The target is the pentacotripeptide-repeat region of a PRORP domain-containing protein from Pentapetalae.

Target sequence: MVEGYRSNGKMEAAREVFEAMPQRNFFVWSSMISGYCKKGDVREAKFIFDRIPVRNLVNWNSLISGYAQNGFSEEALKAFGKMQAEGFEPDEVTVVSVLSACAQSGRLDVGKNIHDMLGHKRIKLSQIVLNALVDMSGHSWTVQGGS

Starting nanobody, numbered sequentially along the chain: QVQLVESGGGLVQAGGSLRLSCAASGRTFSNADMGWFRQAPGKEREIVGAIEYIVGFQYYADSVRGRVTISRDYAQNTVYLQMNSLKPEDTAVYYCAAKDPGGYRGITREEDVDYWGQGTQVTVSS

Modelled complex:
Amino acid sequence: MVEGYRSNGKMEAAREVFEAMPQRNFFVWSSMISGYCKKGDVREAKFIFDRIPVRNLVNWNSLISGYAQNGFSEEALKAFGKMQAEGFEPDEVTVVSVLSACAQSGRLDVGKNIHDMLGHKRIKLSQIVLNALVDMSGHSWTVQGGS
Amino acid sequence: QVQLVESGGGLVQAGGSLRLSCAASGRTFSNADMGWFRQAPGKEREIVGAIEYIVGFQYYADSVRGRVTISRDYAQNTVYLQMNSLKPEDTAVYYCAAKDPGGYRGITREEDVDYWGQGTQVTVSS
């Protein structure tokens, strides 16, 4: 029995349980979003996300990370912009996901703006964030030097 | 010595259009969120819309959604508010707002704003 079938069956069963729940906490919402994103089904993940009555940072991070991991870099950037417009503060998970999207899409302008934001917000930089900044810069150097 | 100066306000008939401008000086605002608020007589000042600087995402209050557009001219250090299909309830003083990158949130409330313009009156007649 292939893992693809078991994974698909798990999501179908999970969806049935999810739809039957009288109340859903933020963990259930984020688990469904992450589950669909792992299948590459970002459309269903977005549909679940749009149904959340009151969103939190974990919900946003699940969607943004899901978009970035599945190669939907512009959608990840748009979701990040909307997250901030709704008043949510980015954390380390947010930043790493968005920097990955910047590197994949060649959006150096966005990556530079994020780096500037980090300096002004006194966000503690972990090694993971520092590595993401270096990776983004390396892509930018390659593109700039190739011109 | 940061200054935000609005222009383009005035009297317009219902259904008409206006374009407000906000010229910023004293620094470059390419790395700042910018937006527009308004205050009608006897009401609290409320957001109209904003554009955040990181990705360029534009957002608007529900009361004006579909009728206004925010844009920026980075070379002129200017933000615009194009207002269409104006209604008498859009009558207010309109304020330009800007926020330095050091804040965590985008512009959604007055307390998010670091710099205010003087305001420009928009009056929409029946």

Every structure and outcome described here was a computed prediction about the interface, and none was measured in a laboratory.

## Variant 1: positions 57 and 101

The first variant swapped the binder's phenylalanine 57 to tyrosine in CDR2 and proline 101 to isoleucine in CDR3. Phe57 had rested against target Gly81, Lys82 and Ala85, and Pro101 against target His120.

The modelled interface improved, and this variant became the reference. Tyr57 extended the old contacts to target Lys78, while Ile101 stayed on His120. Elsewhere, binder Ile54 reached target Ile114, and the backbones of binder Gly103 and Tyr104 hydrogen-bonded to target Gln84. Tyrosine's longer reach may have helped, as may freeing CDR3 from a rigid proline, but the effects could not be separated.

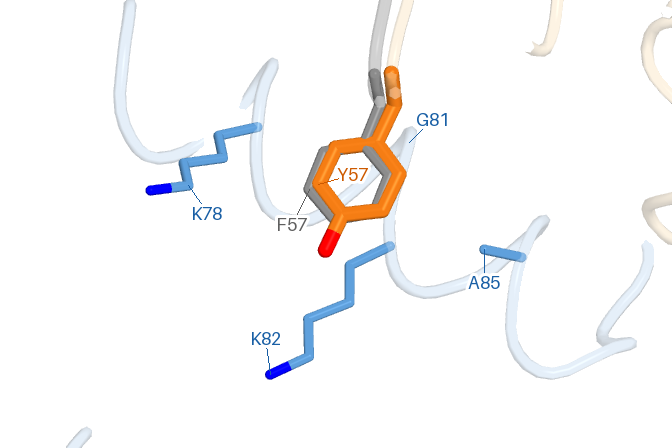
Phenylalanine 57 to tyrosine, with the old side chain gray, the new one orange, and target Lys78, Gly81, Lys82 and Ala85 blue. Here and below, any dashes link polar atoms that lie close in one sampled model; a bond that most other predictions lack is treated as absent in the text.

## Variant 2: positions 53 and 59

In CDR2, tyrosine 53 went to serine and tyrosine 59 to histidine. Tyr53 had leaned on target Asn113 and hydrogen-bonded to it through both backbone and side chain. Tyr59 had touched target Ala85.

The modelled interface deteriorated sharply. Ser53 kept only its backbone bond, and binder Tyr104 lost its bond to target Gln84. His59 still met Ala85, now joined by binder Thr108. Serine was probably too short to stand in for tyrosine, although the histidine may also have contributed.

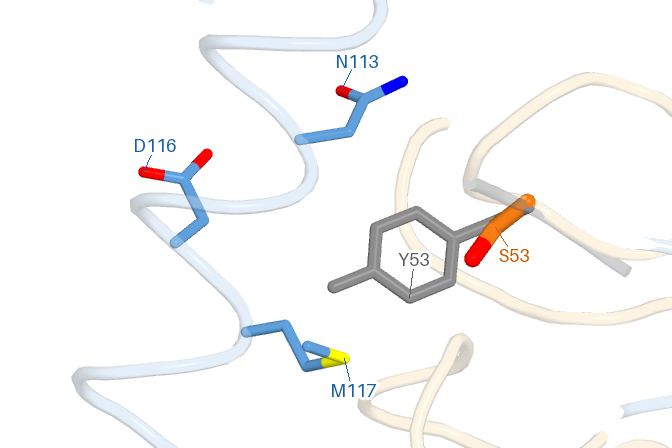
Tyrosine 53 to serine, beside target Asn113, Asp116 and Met117.

## Variant 3: position 57

The only swap was tyrosine 57 to leucine. This CDR2 ring had lain along a target helix, across Lys78, Gly81, Lys82 and Ala85.

A large deterioration of the modelled interface followed. Leu57 reached only Gly81 and Lys82. Binder Tyr53 also lost its bond to the backbone of target Asn113, and binder Val55 left target Val110. Glycine leaves a flat patch on a helix, which a broad ring probably covered better than a branched side chain could.

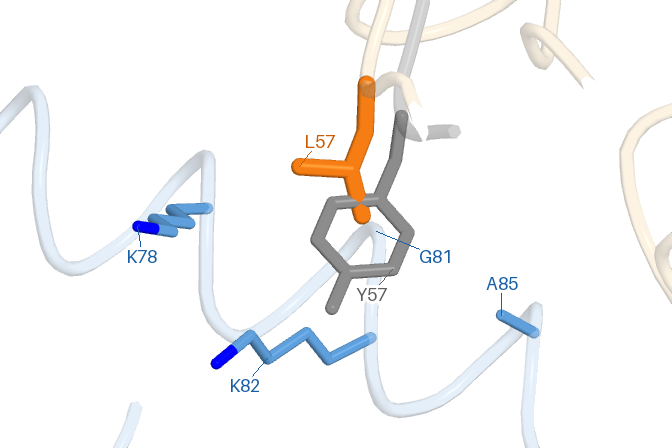
Tyrosine 57 to leucine, with target Lys78, Gly81, Lys82 and Ala85.

## Variant 4: positions 53 and 57

This variant combined tyrosine 53 to proline with tyrosine 57 to glutamine. The first CDR2 ring had engaged target Asn113, and the second the target helix from Lys78 to Ala85.

The modelled interface deteriorated severely, and the binder could not be placed reliably enough to read new contacts. Proline may have distorted the loop, and glutamine lacked a ring to cover the helix. Either could have been responsible.

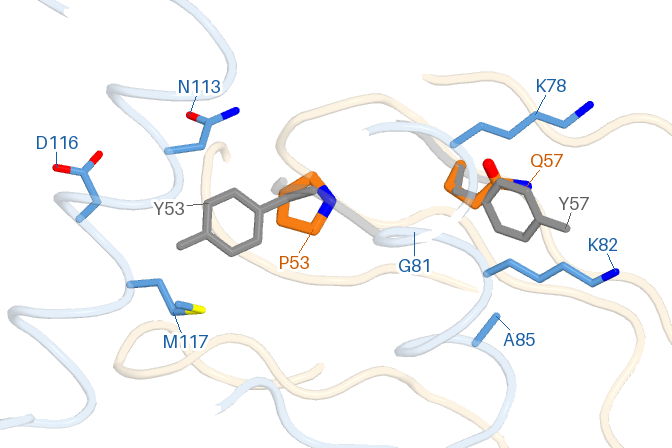
Tyrosine 53 to proline and tyrosine 57 to glutamine, laid onto the reference pose near target Gly81, Lys82 and Asn113.

## Variant 5: positions 104 and 106

In CDR3, tyrosine 104 was swapped to leucine and glycine 106 to threonine. Both backbones had hydrogen-bonded to target Gln84, and the ring had touched target Glu89 and Lys121.

Together the swaps made the modelled interface deteriorate. Leu104 met target Glu89, Pro90, Met117 and Ile123, and Thr106 met target Ala85, but neither bonded to Gln84. The new side-chain contacts apparently did not make up for the lost backbone bonds.

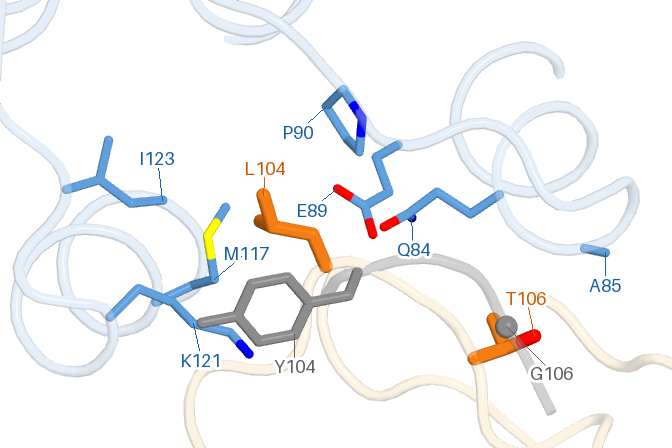
Tyrosine 104 to leucine and glycine 106 to threonine, among target Gln84, Ala85, Glu89, Met117 and Lys121.

## Variant 6: position 101

Isoleucine 101, the CDR3 residue resting against target His120, was shortened to valine.

The modelled interface was essentially unchanged, and the reference kept isoleucine. Val101 still touched His120, suggesting that a smaller branched hydrophobic side chain sufficed for this contact.

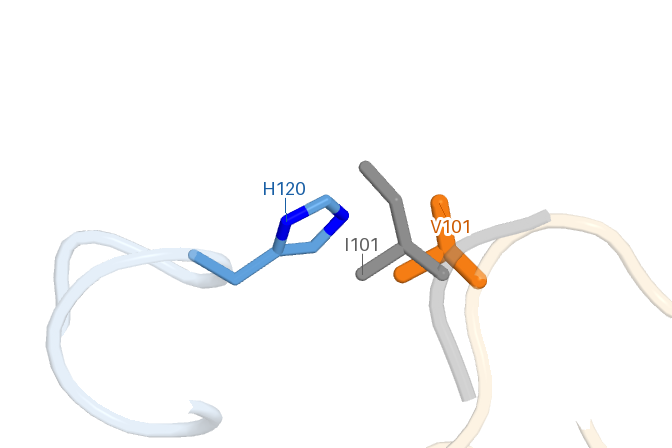
Isoleucine 101 to valine, next to target His120.

## Variant 7: position 52

Glutamate 52 was swapped to threonine in CDR2, where it had only grazed target Gly81 and Gln84.

The modelled interface improved, and Thr52 was carried into the new reference. The threonine itself just brushed Gln84, while neighbouring binder Tyr53 moved a hydrogen bond from the backbone of target Asn113 to its side chain. The benefit may have come from removing a poorly paired charge, which is costly to shield from water.

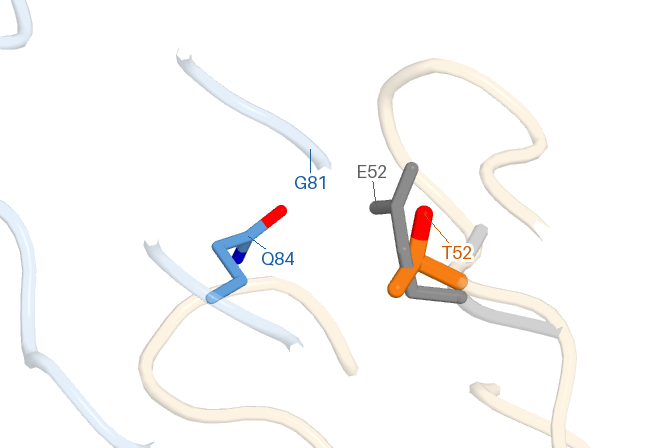
Glutamate 52 to threonine, near target Gly81 and Gln84.

## Variant 8: positions 59 and 105

Tyrosine 59 went to phenylalanine in CDR2, and arginine 105 to asparagine in CDR3. Tyr59 had touched target Ala85, while Arg105 had lain against Gly87 and Glu89 in a target loop.

Here the modelled interface deteriorated greatly. Phe59 stayed on Ala85, but Asn105 kept only Gly87. Binder Gly106 lost its backbone bond to target Gln84, although binder Tyr104 gained target Pro90. Removing a positive charge beside Glu89 was a plausible cause, but the missing tyrosine hydroxyl could not be excluded.

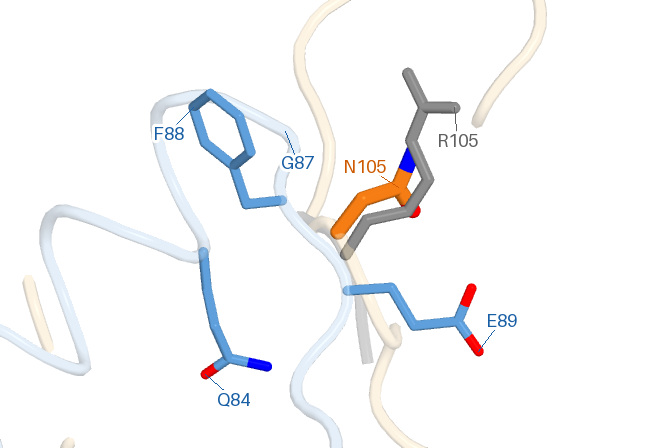
Arginine 105 to asparagine, with target Gln84, Gly87, Phe88 and Glu89.

## Variant 9: positions 53 and 57

The CDR2 swaps were tyrosine 53 to lysine and tyrosine 57 to leucine. In the current reference, Tyr53 had hydrogen-bonded to target Asn113 and Asp116, and Tyr57 had covered the helix around target Gly81.

The result was a steep deterioration of the modelled interface, with no dependable placement of the binder. Leu57 had already been very damaging alone, so the lysine's own effect remained unknown. Any attraction to Asp116 was evidently too little to compensate.

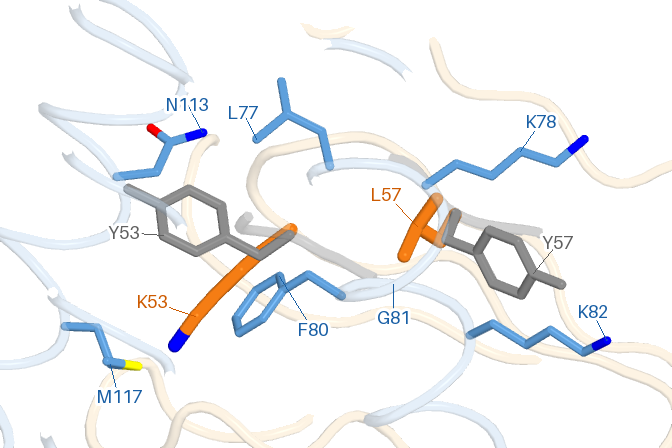
Tyrosine 53 to lysine and tyrosine 57 to leucine, laid onto the reference pose near target Lys78, Gly81 and Asn113.

## Variant 10: position 102

Glycine 102 in CDR3, which had made only glancing contact with target Met117, was swapped to threonine.

The modelled interface deteriorated. Yet the Thr102 backbone bonded to target Lys121, and binder Tyr104 reached target Pro90, so the contacts did not explain the result. The loop may have needed a backbone shape that glycine adopts more easily.

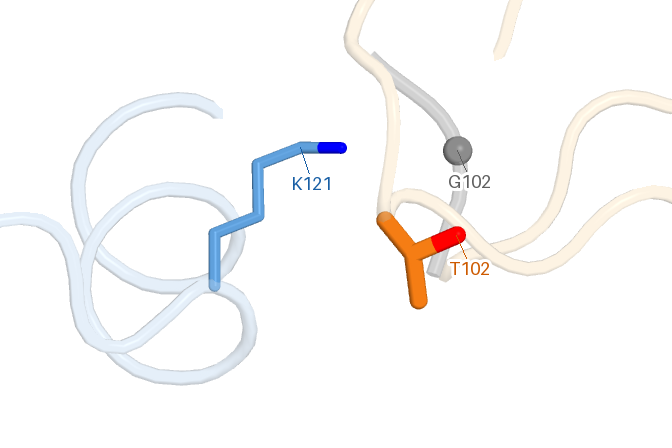
Glycine 102 to threonine near target Lys121, with the old binder laid onto the new pose.

## Variant 11: positions 55 and 102

Valine 55 to arginine in CDR2 was paired with glycine 102 to alanine in CDR3. Val55 had nestled among target Leu77, Phe80 and Val110, while Gly102 had skimmed target Met117.

The modelled interface deteriorated drastically, leaving the binder's position uncertain. A long, charged arginine probably fitted badly into that hydrophobic patch, and losing the glycine may have added to the cost.

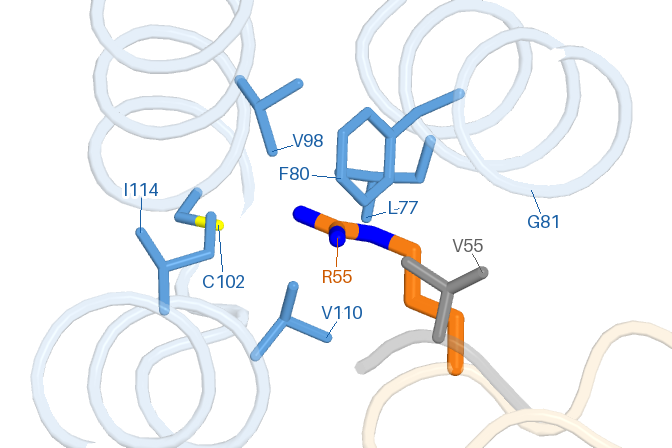
Valine 55 to arginine, laid onto the reference pose among target Leu77, Phe80, Val110 and Ile114.

## Variant 12: positions 103 and 104

Adjacent CDR3 residues were swapped, glycine 103 to arginine and tyrosine 104 to glycine. Both backbones had bonded to target Gln84, and in this reference the ring had touched target Met117 and Ile123.

With this pair the modelled interface improved, and both swaps entered the reference. Arg103 hardly met target Glu89, but the Gly104 backbone bonded to both Gln84 and Glu89. New backbone bonds also joined binder Gly102 to target Lys121 and binder Arg105 to Glu89, and binder Ile101 reached Met117. Glycine may have let the loop settle closer, with arginine adding favorable charge, though neither swap was tested alone.

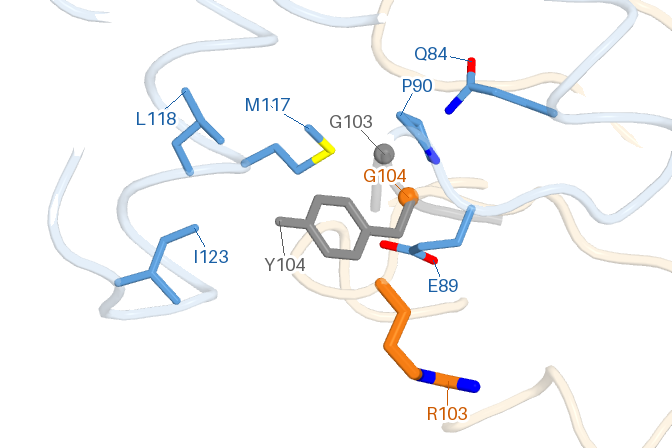
Glycine 103 to arginine and tyrosine 104 to glycine, with target Gln84, Glu89, Met117 and Ile123.

## Variant 13: positions 29 and 54

Phenylalanine 29 went to serine in CDR1, and isoleucine 54 to valine in CDR2. Phe29 had made no lasting contact with the target. Ile54 had sat among target Phe80, Asn113, Ile114 and Met117, with its backbone bonded to Asn113.

The modelled interface held about level, and neither swap was kept. Ser29 likewise found no steady partner, and Val54 preserved the isoleucine's contacts, so the site seemed to tolerate a slightly smaller hydrophobic residue.

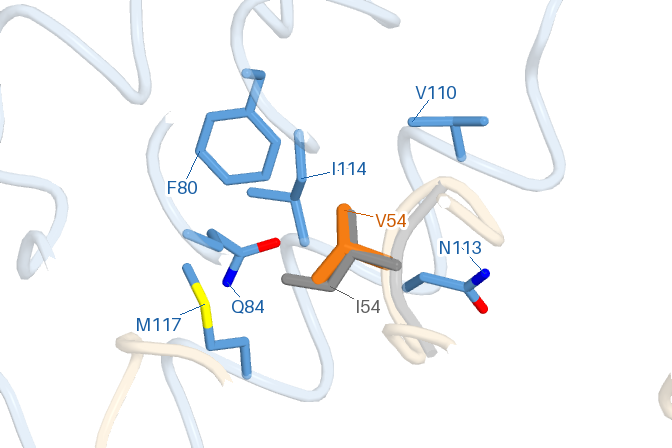
Isoleucine 54 to valine, among target Phe80, Asn113, Ile114 and Met117.

## Variant 14: positions 57 and 101

This variant swapped tyrosine 57 to arginine in CDR2 and isoleucine 101 to threonine in CDR3. Tyr57 had spanned the target helix from Lys78 to Ala85, and Ile101 had touched target Asp116, Met117 and His120.

The modelled interface deteriorated heavily, and no trustworthy arrangement of the complex emerged. Arginine may have been repelled by target Lys78 and Lys82, while threonine would have made a hydrophobic contact more polar. Their shares of the loss were unresolved.

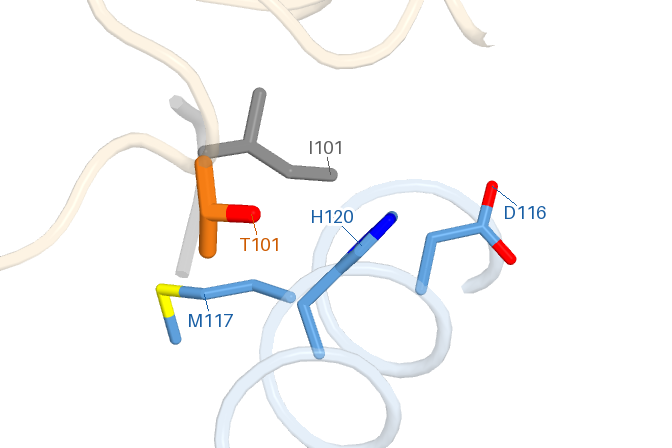
Isoleucine 101 to threonine, laid onto the reference pose beside target Asp116, Met117 and His120.

## Variant 15: positions 57 and 59

Within CDR2, tyrosine 57 went to histidine and tyrosine 59 to tryptophan. Tyr57 had contacted target Lys78, Gly81, Lys82 and Ala85, sharing Ala85 with Tyr59.

The modelled interface deteriorated by a wide margin. His57 retained only Gly81 and Lys82, while Trp59 remained on Ala85. In CDR3, Gly102 lost its backbone bond to target Lys121, and Gly104 and Arg105 lost theirs to target Glu89. Histidine's reduced footprint resembled leucine's, suggesting that its ring was too small, although the bulky tryptophan could also have disturbed CDR3.

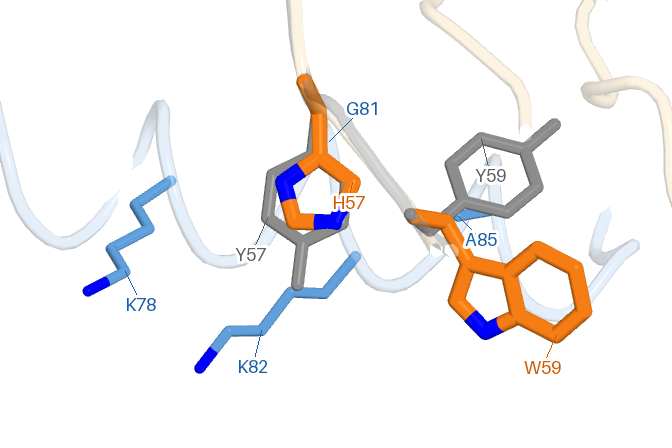
Tyrosine 57 to histidine and tyrosine 59 to tryptophan, with target Lys78, Gly81, Lys82 and Ala85.

## The final design and what the predictions favored

Variant 12 was the best overall, with a confidently modelled interface that had improved greatly over the start. It carried glutamate 52 to threonine, phenylalanine 57 to tyrosine, proline 101 to isoleucine, glycine 103 to arginine and tyrosine 104 to glycine.

Final sequence: QVQLVESGGGLVQAGGSLRLSCAASGRTFSNADMGWFRQAPGKEREIVGAITYIVGYQYYADSVRGRVTISRDYAQNTVYLQMNSLKPEDTAVYYCAAKDIGRGRGITREEDVDYWGQGTQVTVSS

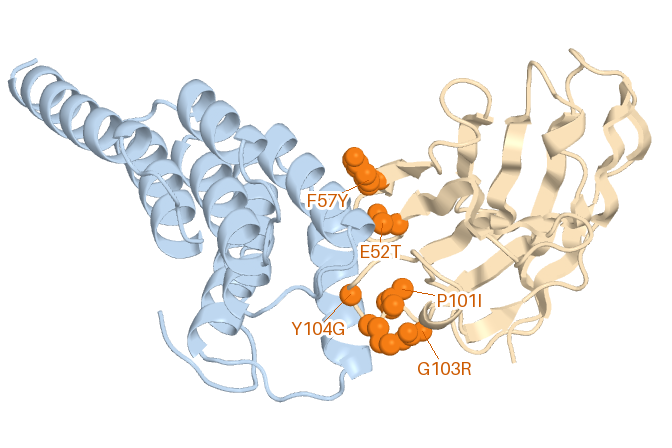
The whole final complex, with the target pale blue, the binder pale orange and side chains that differ from the start as orange spheres.

In the binder's CDR2, the predictions favored aromatic and hydrophobic side chains against the target helices. Tyr57 covered the patch around target Gly81, and Tyr53 engaged target Asn113. Isoleucine or valine at 54, together with Val55, met the hydrophobic surface around target Phe80. Small, neutral threonine was preferred to glutamate at 52. Tyr59 was retained, though its role was never isolated.

In CDR3, they favored a branched hydrophobic residue at 101 against target His120, and Arg105 in a salt bridge with target Glu89. Glycines at 102, 104 and 106 supplied backbone hydrogen bonds to target Lys121, Glu89 and Gln84.

The clearest things to avoid were leucine at binder position 57 and threonine at 102, each tested alone. Paired swaps also argued against smaller or charged residues at 57, losing the ring at 53, placing a charge at 55, and replacing Arg105 or Gly106.